Mutating a minibinder against a predicted transcriptional regulator from Actinomycetes

The target is a predicted transcriptional regulator from Actinomycetes, possibly just one domain of it. The site covers a largely hydrophobic helical patch and a neighbouring surface of strands and loops.

Target sequence: MTDLGDRIAATLRRERERRDLSVSELARRAGVAKATVSQLESGGGNPSVETLWALATALEIPFAILVDEGVPSPTLIRAGEASTAVPSSASDYLAVLLSASPPHARRDIYLLSAEPGKPRLSDPHPRGTVEHLVMVTGRGRVGPADDPYELSPGDYLSYPGDAPHVFEALTPGMSAVCVVESR

Starting binder, 70 residues: SDSTFKDLTKKQFKMIFNNFAEYYGFPKPSDKTIDDAFDKYKKLVKENPDDDMAEVVKKMYRTMRLYAFQ

Predicted starting complex, target first:
């Protein structure tokens, strides 16, 4: 609770002062009460999404800068905790987001798992995306759709994520760690 | 009167998702991707009523990343 408030306060003060704006002038530009800005910069208040959006717009900064996490505290996810998993309807494929990129980094980390059957053929990800994959258990065929590689536990492969690519289990219980790097 | 991150409208979620995608260099998400992510996010909020606002925002962005990956 106070962690988000402190983050908003620090960012608002920093970005306002960089632009030589008074609290009153920022409030005027954002169309919000001066008291609202003052409360937020002291780490207080319970700002609405509308208020935060208006402030980010007035400062000409991305909304994510105000509200997405900075330096994360330690995070532990036990094996089998699949609360953020999104299965593929076309195959026995599961992606679990292990670590979401903070605002100033451009990488997400997934645990991928699959069972033998139909390969998962991925459509290209955003331009400039590179995937880094380390095989954890089992064997799989991974990489560019036209030239995939067979991987065993411990193997590492990187490939363009912005071109068609495949992820296919060759044994039961296949899993891999995938780092999706964006530009 | 004003929305919190616990009761986002679909319009607000779409605006935030588009901002997220632009900032992190993803293509603009399709309406279907946004709808699916919004439904998942609403379910997560409903299932975790004791989350503070920091945890709600964390779940929002993790959901957006998961759906943008697909």

At the start, the binder's N-terminal loop and helix 1 cover the helical patch around target V49, W53 and F63, while helix 3 runs from target V67 toward D108 and Y110. Every structure below, and every gain, loss or tie, is computed rather than measured.

1. The predicted outcome of F69->P is a gain in binding to the target. Binder F69, at the end of helix 3, lies against target Y110, H125 and V180, whereas proline keeps no lasting contact. Binder R62 and R65 also lose hydrogen bonds to the target backbone, so the contacts do not explain the gain. Proline is at least easier to accommodate at the end of a helix than in its middle. This variant becomes the running best.

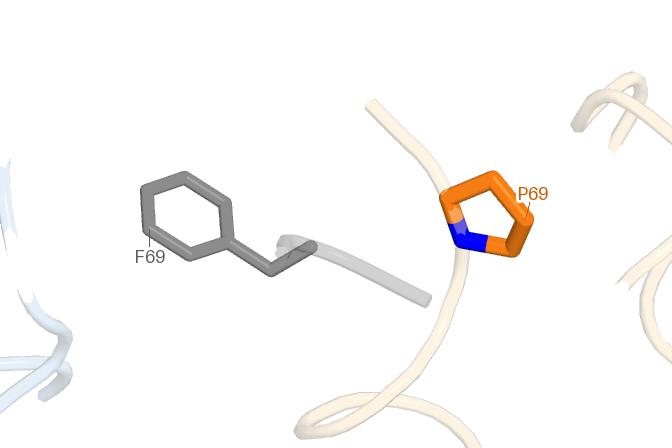
F69->P with the old binder laid onto the new pose, old side chain gray and new one orange; target residues, blue in close-ups, are too distant to be drawn here. Dashes in these pictures mark polar contacts in a single prediction; the text follows the consensus of the predictions, so the two can differ.

2. In this model, R65->M appears to leave the binder no better or worse at binding the target. The helix 3 arginine rests against target A100 and forms a salt bridge with D108. Methionine gives up both for target H104, and the pose shifts, bringing binder F20 against target A64 and V67 as binder Y61 leaves them. The new contacts may offset the lost ones. R65 stays.

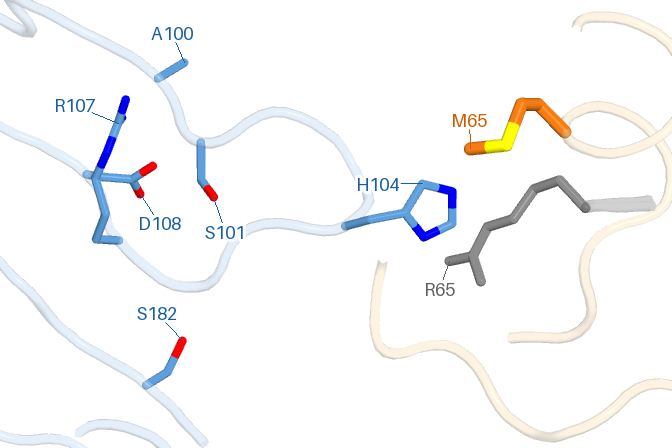
R65->M, with target A100, S101, H104 and D108.

3. Q70->R is predicted to leave the stability of the complex about the same. The binder's last residue has no regular partner as glutamine, while arginine forms a salt bridge with target D108. An ion pair on a mobile chain end may be worth little, particularly when binder R65 already pairs with that aspartate. The mutation is not kept.

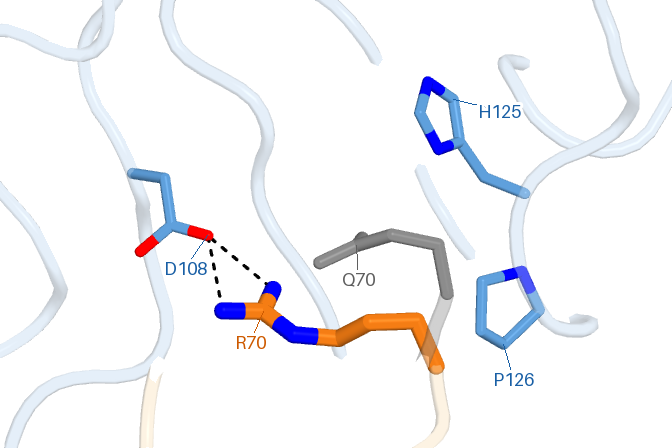
Q70->R, with target D108, H125 and P126.

4. The computed outcome of A54->F is a loss of binding. Binder A54, in helix 3, only grazes target L4. Phenylalanine reaches target D3, L4, R7, V67, D68 and E69, but binder Y23 loses its contact with target I65, and binder Y61 its packing with target V67. The ring probably crowds a rather polar spot and disturbs better interactions nearby. The running best is unchanged.

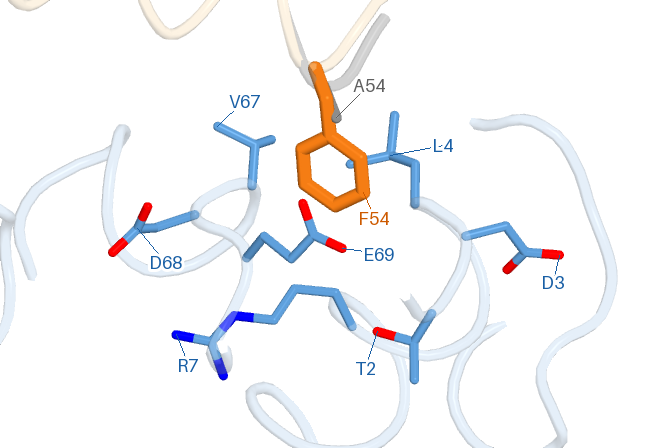
A54->F, with target D3, L4, R7, V67, D68 and E69.

5. In this model, D2->E appears to make no real difference to binding. Binder D2, in the N-terminal loop, touches target S48 and sits near the like charge of target E50. Glutamate adds a hydrogen bond to that serine but also lies against E50, so continuing repulsion may cancel any benefit. D2 stays.

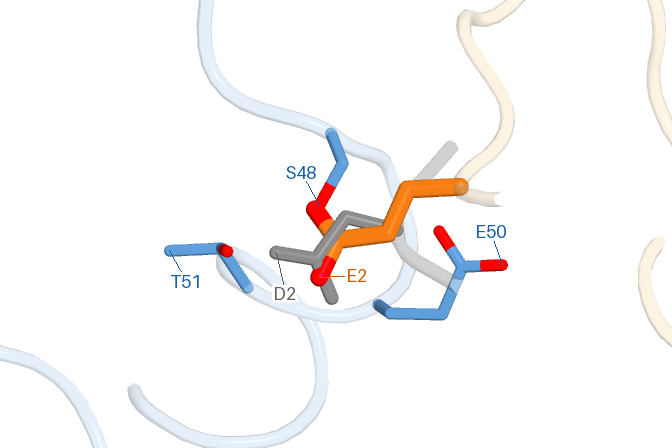
D2->E, with target S48, E50 and T51.

6. A54->G is predicted to stabilize the complex. Glycine, like alanine, only brushes target L4, so the contacts offer no explanation. Glycine usually costs helix stability, but together with the phenylalanine result this suggests that helix 3 benefits from minimal bulk here. The variant is the new running best, carrying G54 and P69.

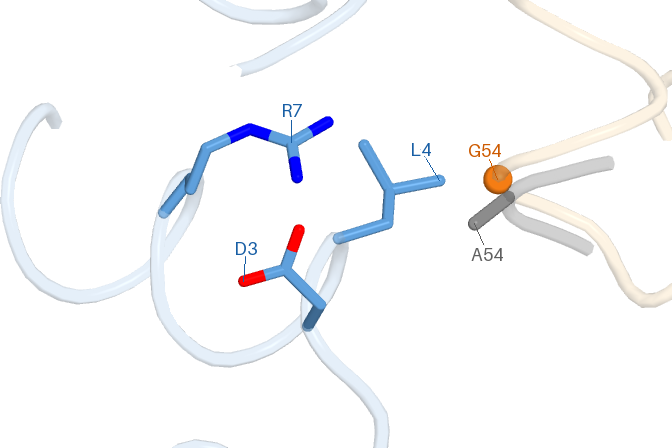
A54->G, with target D3, L4 and R7.

7. The predicted outcome of Q12->M, Y24->K and P69->R together is a large gain in binding. In helix 1, Q12 touches target V49 and hydrogen-bonds to E50; methionine trades that bond for packing across target V49, E50 and W53, a good match for a flexible nonpolar chain. Binder Y24 lies on target P102 and P103, whereas lysine hydrogen-bonds to the backbone of target A105. At the end of helix 3, where proline had no partner, arginine rests on target Y110, hydrogen-bonds to Y110 and H125, and forms a salt bridge with E131. The original phenylalanine could not offer that polar chemistry. Each mutation is plausible, but none is tested alone, so the credit cannot be assigned. All three enter the running best.

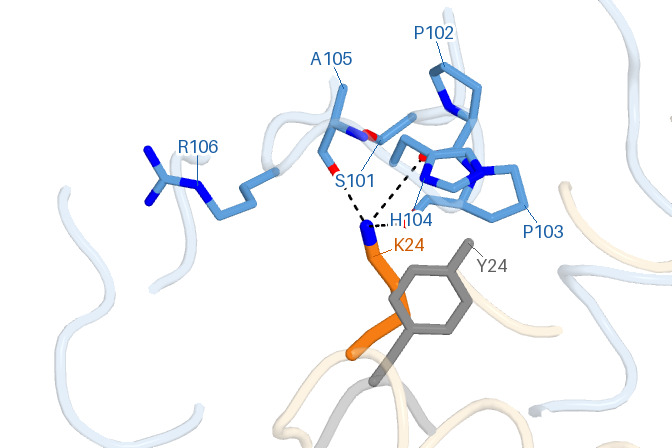
Y24->K, with target P102, P103, H104, A105 and R106.

8. In this model, Y61->N appears to leave the binder much worse at binding the target. The helix 3 tyrosine spans target A64 and E69 and hydrogen-bonds to the backbone of V67. Asparagine keeps a bond to that backbone but loses the packing, and binder M12 comes away from target W53. New contacts from binder N19 do not make up for it, which suggests that the ring's broad surface matters. Y61 stays.

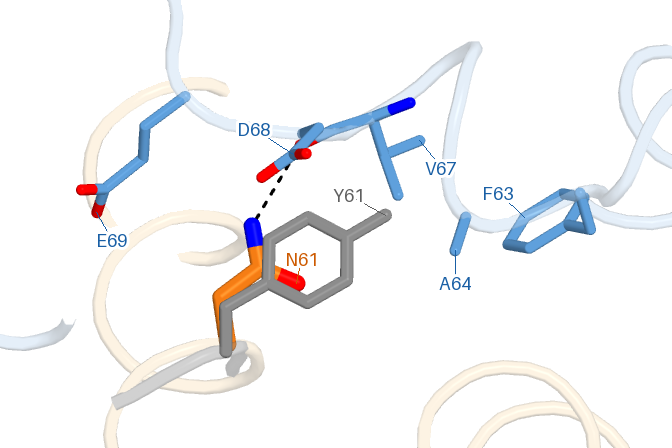
Y61->N, with target F63, A64, V67, D68 and E69.

9. D2->P is expected to leave the complex about as stable as before. Proline removes the negative charge near target E50 but only skims that residue and target S48, while binder Y61 rearranges its contacts. With aspartate, glutamate and proline all faring alike, binder position 2 seems to contribute little. The running best stands.

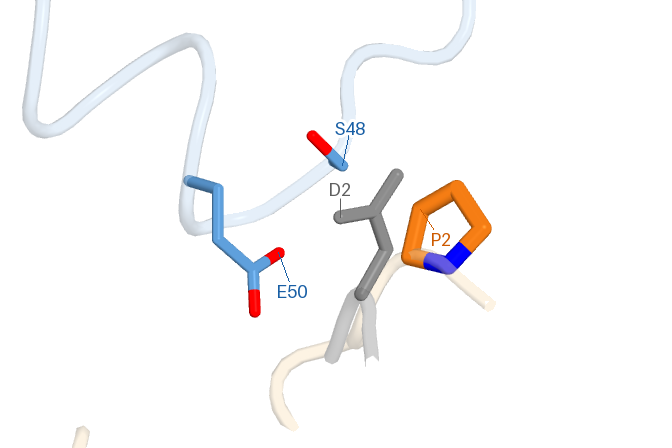
D2->P, with target S48 and E50.

10. The computed outcome of E55->D is no real change in binding. Neither side chain at this helix 3 position holds a contact with the target, and the charge is conserved, so the interface probably has little to respond to. E55 stays.

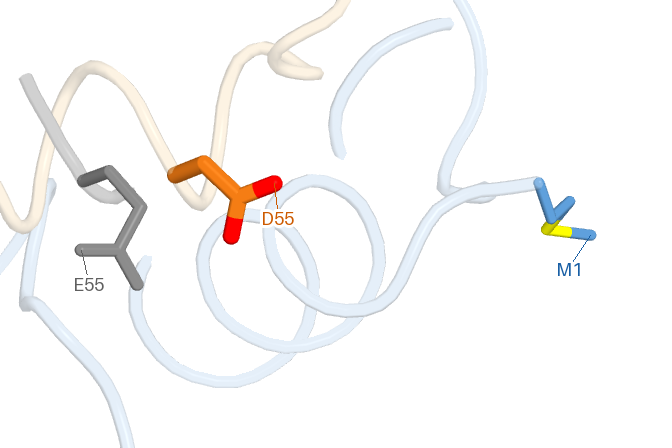
E55->D, with target M1.

11. In this model, I16->S appears to weaken binding greatly. Binder I16, in helix 1, nestles against target W53 and F63. Serine keeps F63 but no longer reaches W53, and added contacts from binder N19 do not compensate. A small hydroxyl side chain is likely a poor cover for these aromatic rings. I16 is retained.

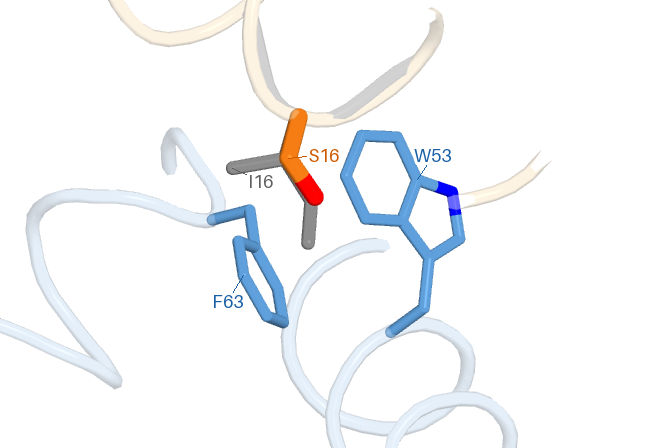
I16->S with the old binder laid onto the new pose, showing target W53 and F63.

12. V57->A is predicted to destabilize the complex severely. The helix 3 valine makes hydrophobic contact with target V67, which alanine hardly reaches. One turn along the helix, binder Y61 moves its hydrogen bond from the backbone of target V67 to that of A64 and leaves target E69. Valine may both fill space and help position the tyrosine, although the same Y61 rearrangement is harmless in variant 9, making the lost bulk the likelier cause. V57 stays.

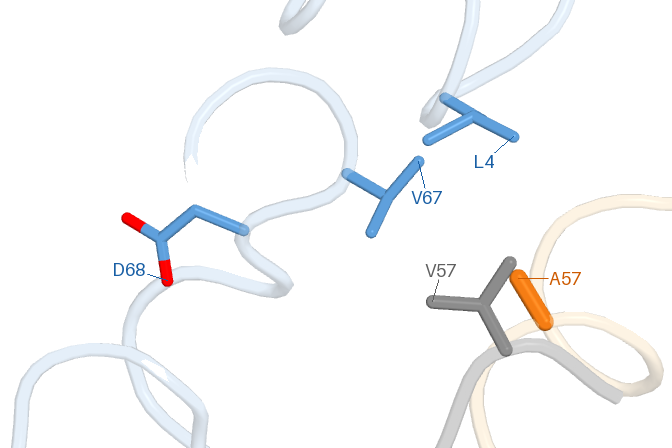
V57->A, with target L4, V67 and D68.

13. The predicted outcome of F5->S, D52->E and R65->P together is a large loss of binding. The variant cannot be placed reliably on the target, so only the old contacts are informative. Binder F5 sits among target V49, L52, F63 and V67, while binder D52, in a loop, just grazes target M1. Binder R65 pairs with target D108 and hydrogen-bonds to the backbone of S101. Losing the aromatic ring and putting proline inside helix 3 are both reasonable suspects, but the effects cannot be separated. None is kept.

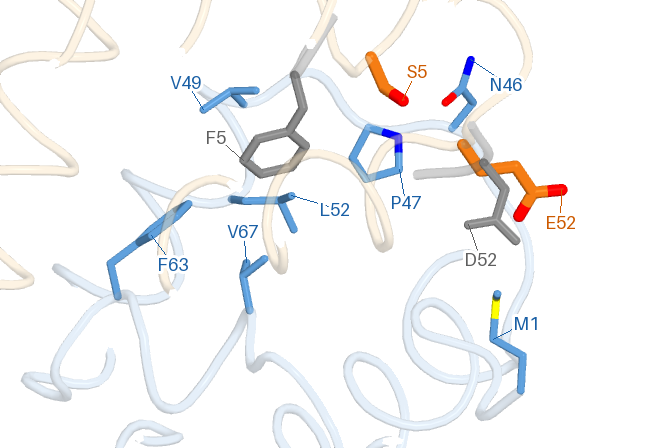
F5->S and D52->E with the variant laid onto the earlier design's pose, showing target M1, V49, L52, F63 and V67.

14. In this model, Y61->I appears to leave the binder far worse at binding the target. Isoleucine loses the tyrosine's packing with target A64 and E69 and its bond to the V67 backbone, making only glancing contact with target V67 and D68. The pose shifts, and binder F5 also parts from target V67. Taken with the asparagine result, this suggests that neither hydrogen bonding nor hydrophobicity is enough without the tyrosine's reach. The running best is unchanged.

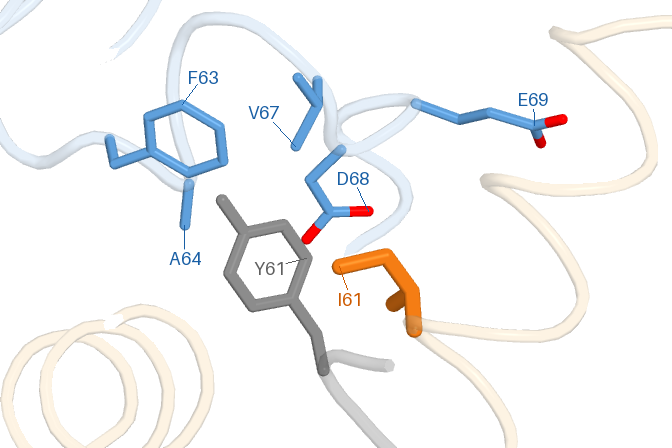
Y61->I, with target F63, A64, V67, D68 and E69.

15. I16->E is predicted to destabilize the complex greatly. No trustworthy bound arrangement emerges, so the new contacts are unknown. Glutamate would put a charge where isoleucine covers target W53 and F63, and burying it is probably costly, consistent with the serine result. The mutation is dropped.

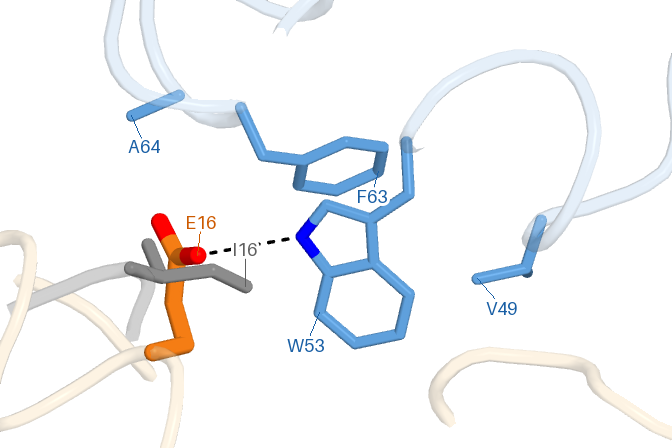
I16->E, with target V49, W53, F63 and A64.

The overall best is variant 7, which differs from the start by Q12->M, Y24->K, A54->G and F69->R. It is predicted to bind far better than the starting design, and its interface is modelled with confidence.

Final sequence: SDSTFKDLTKKMFKMIFNNFAEYKGFPKPSDKTIDDAFDKYKKLVKENPDDDMGEVVKKMYRTMRLYARQ

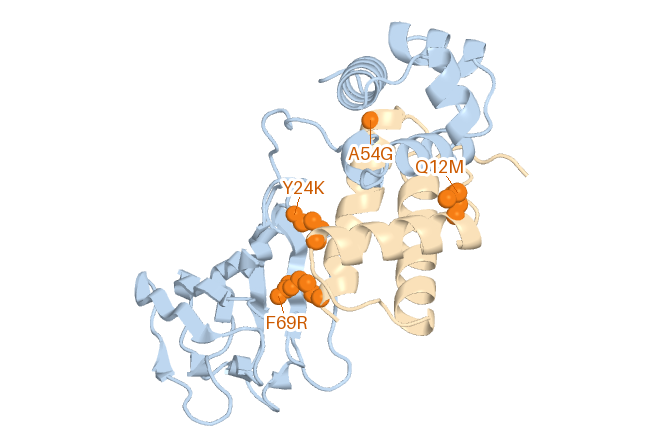
The whole final complex, with the target pale blue, the binder pale orange and the side chains that differ from the start as orange spheres.

For this target, the predictions favor a binder that keeps the helical patch covered with sizeable hydrophobic side chains: I16 against target W53 and F63, V57 against target V67, and a tyrosine at 61 that supplies both packing and a backbone hydrogen bond. Binder F5 belongs to the same cluster, though it is never mutated alone. Glycine is preferred at binder position 54. The predictions also favor, as a set, methionine at 12 beside target W53, lysine at 24 by the backbone of target A105, and arginine at 69 facing target Y110, H125 and E131.

Binder positions 2, 55 and 70 tolerate the substitutions tried, and 65 accepts methionine with a shift in pose. The predictions argue against a polar or charged residue at 16, a smaller one at 57, asparagine or isoleucine at 61, and a bulky ring at 54. Extra contacts alone are a poor guide, since they can accompany unchanged or weaker predicted binding.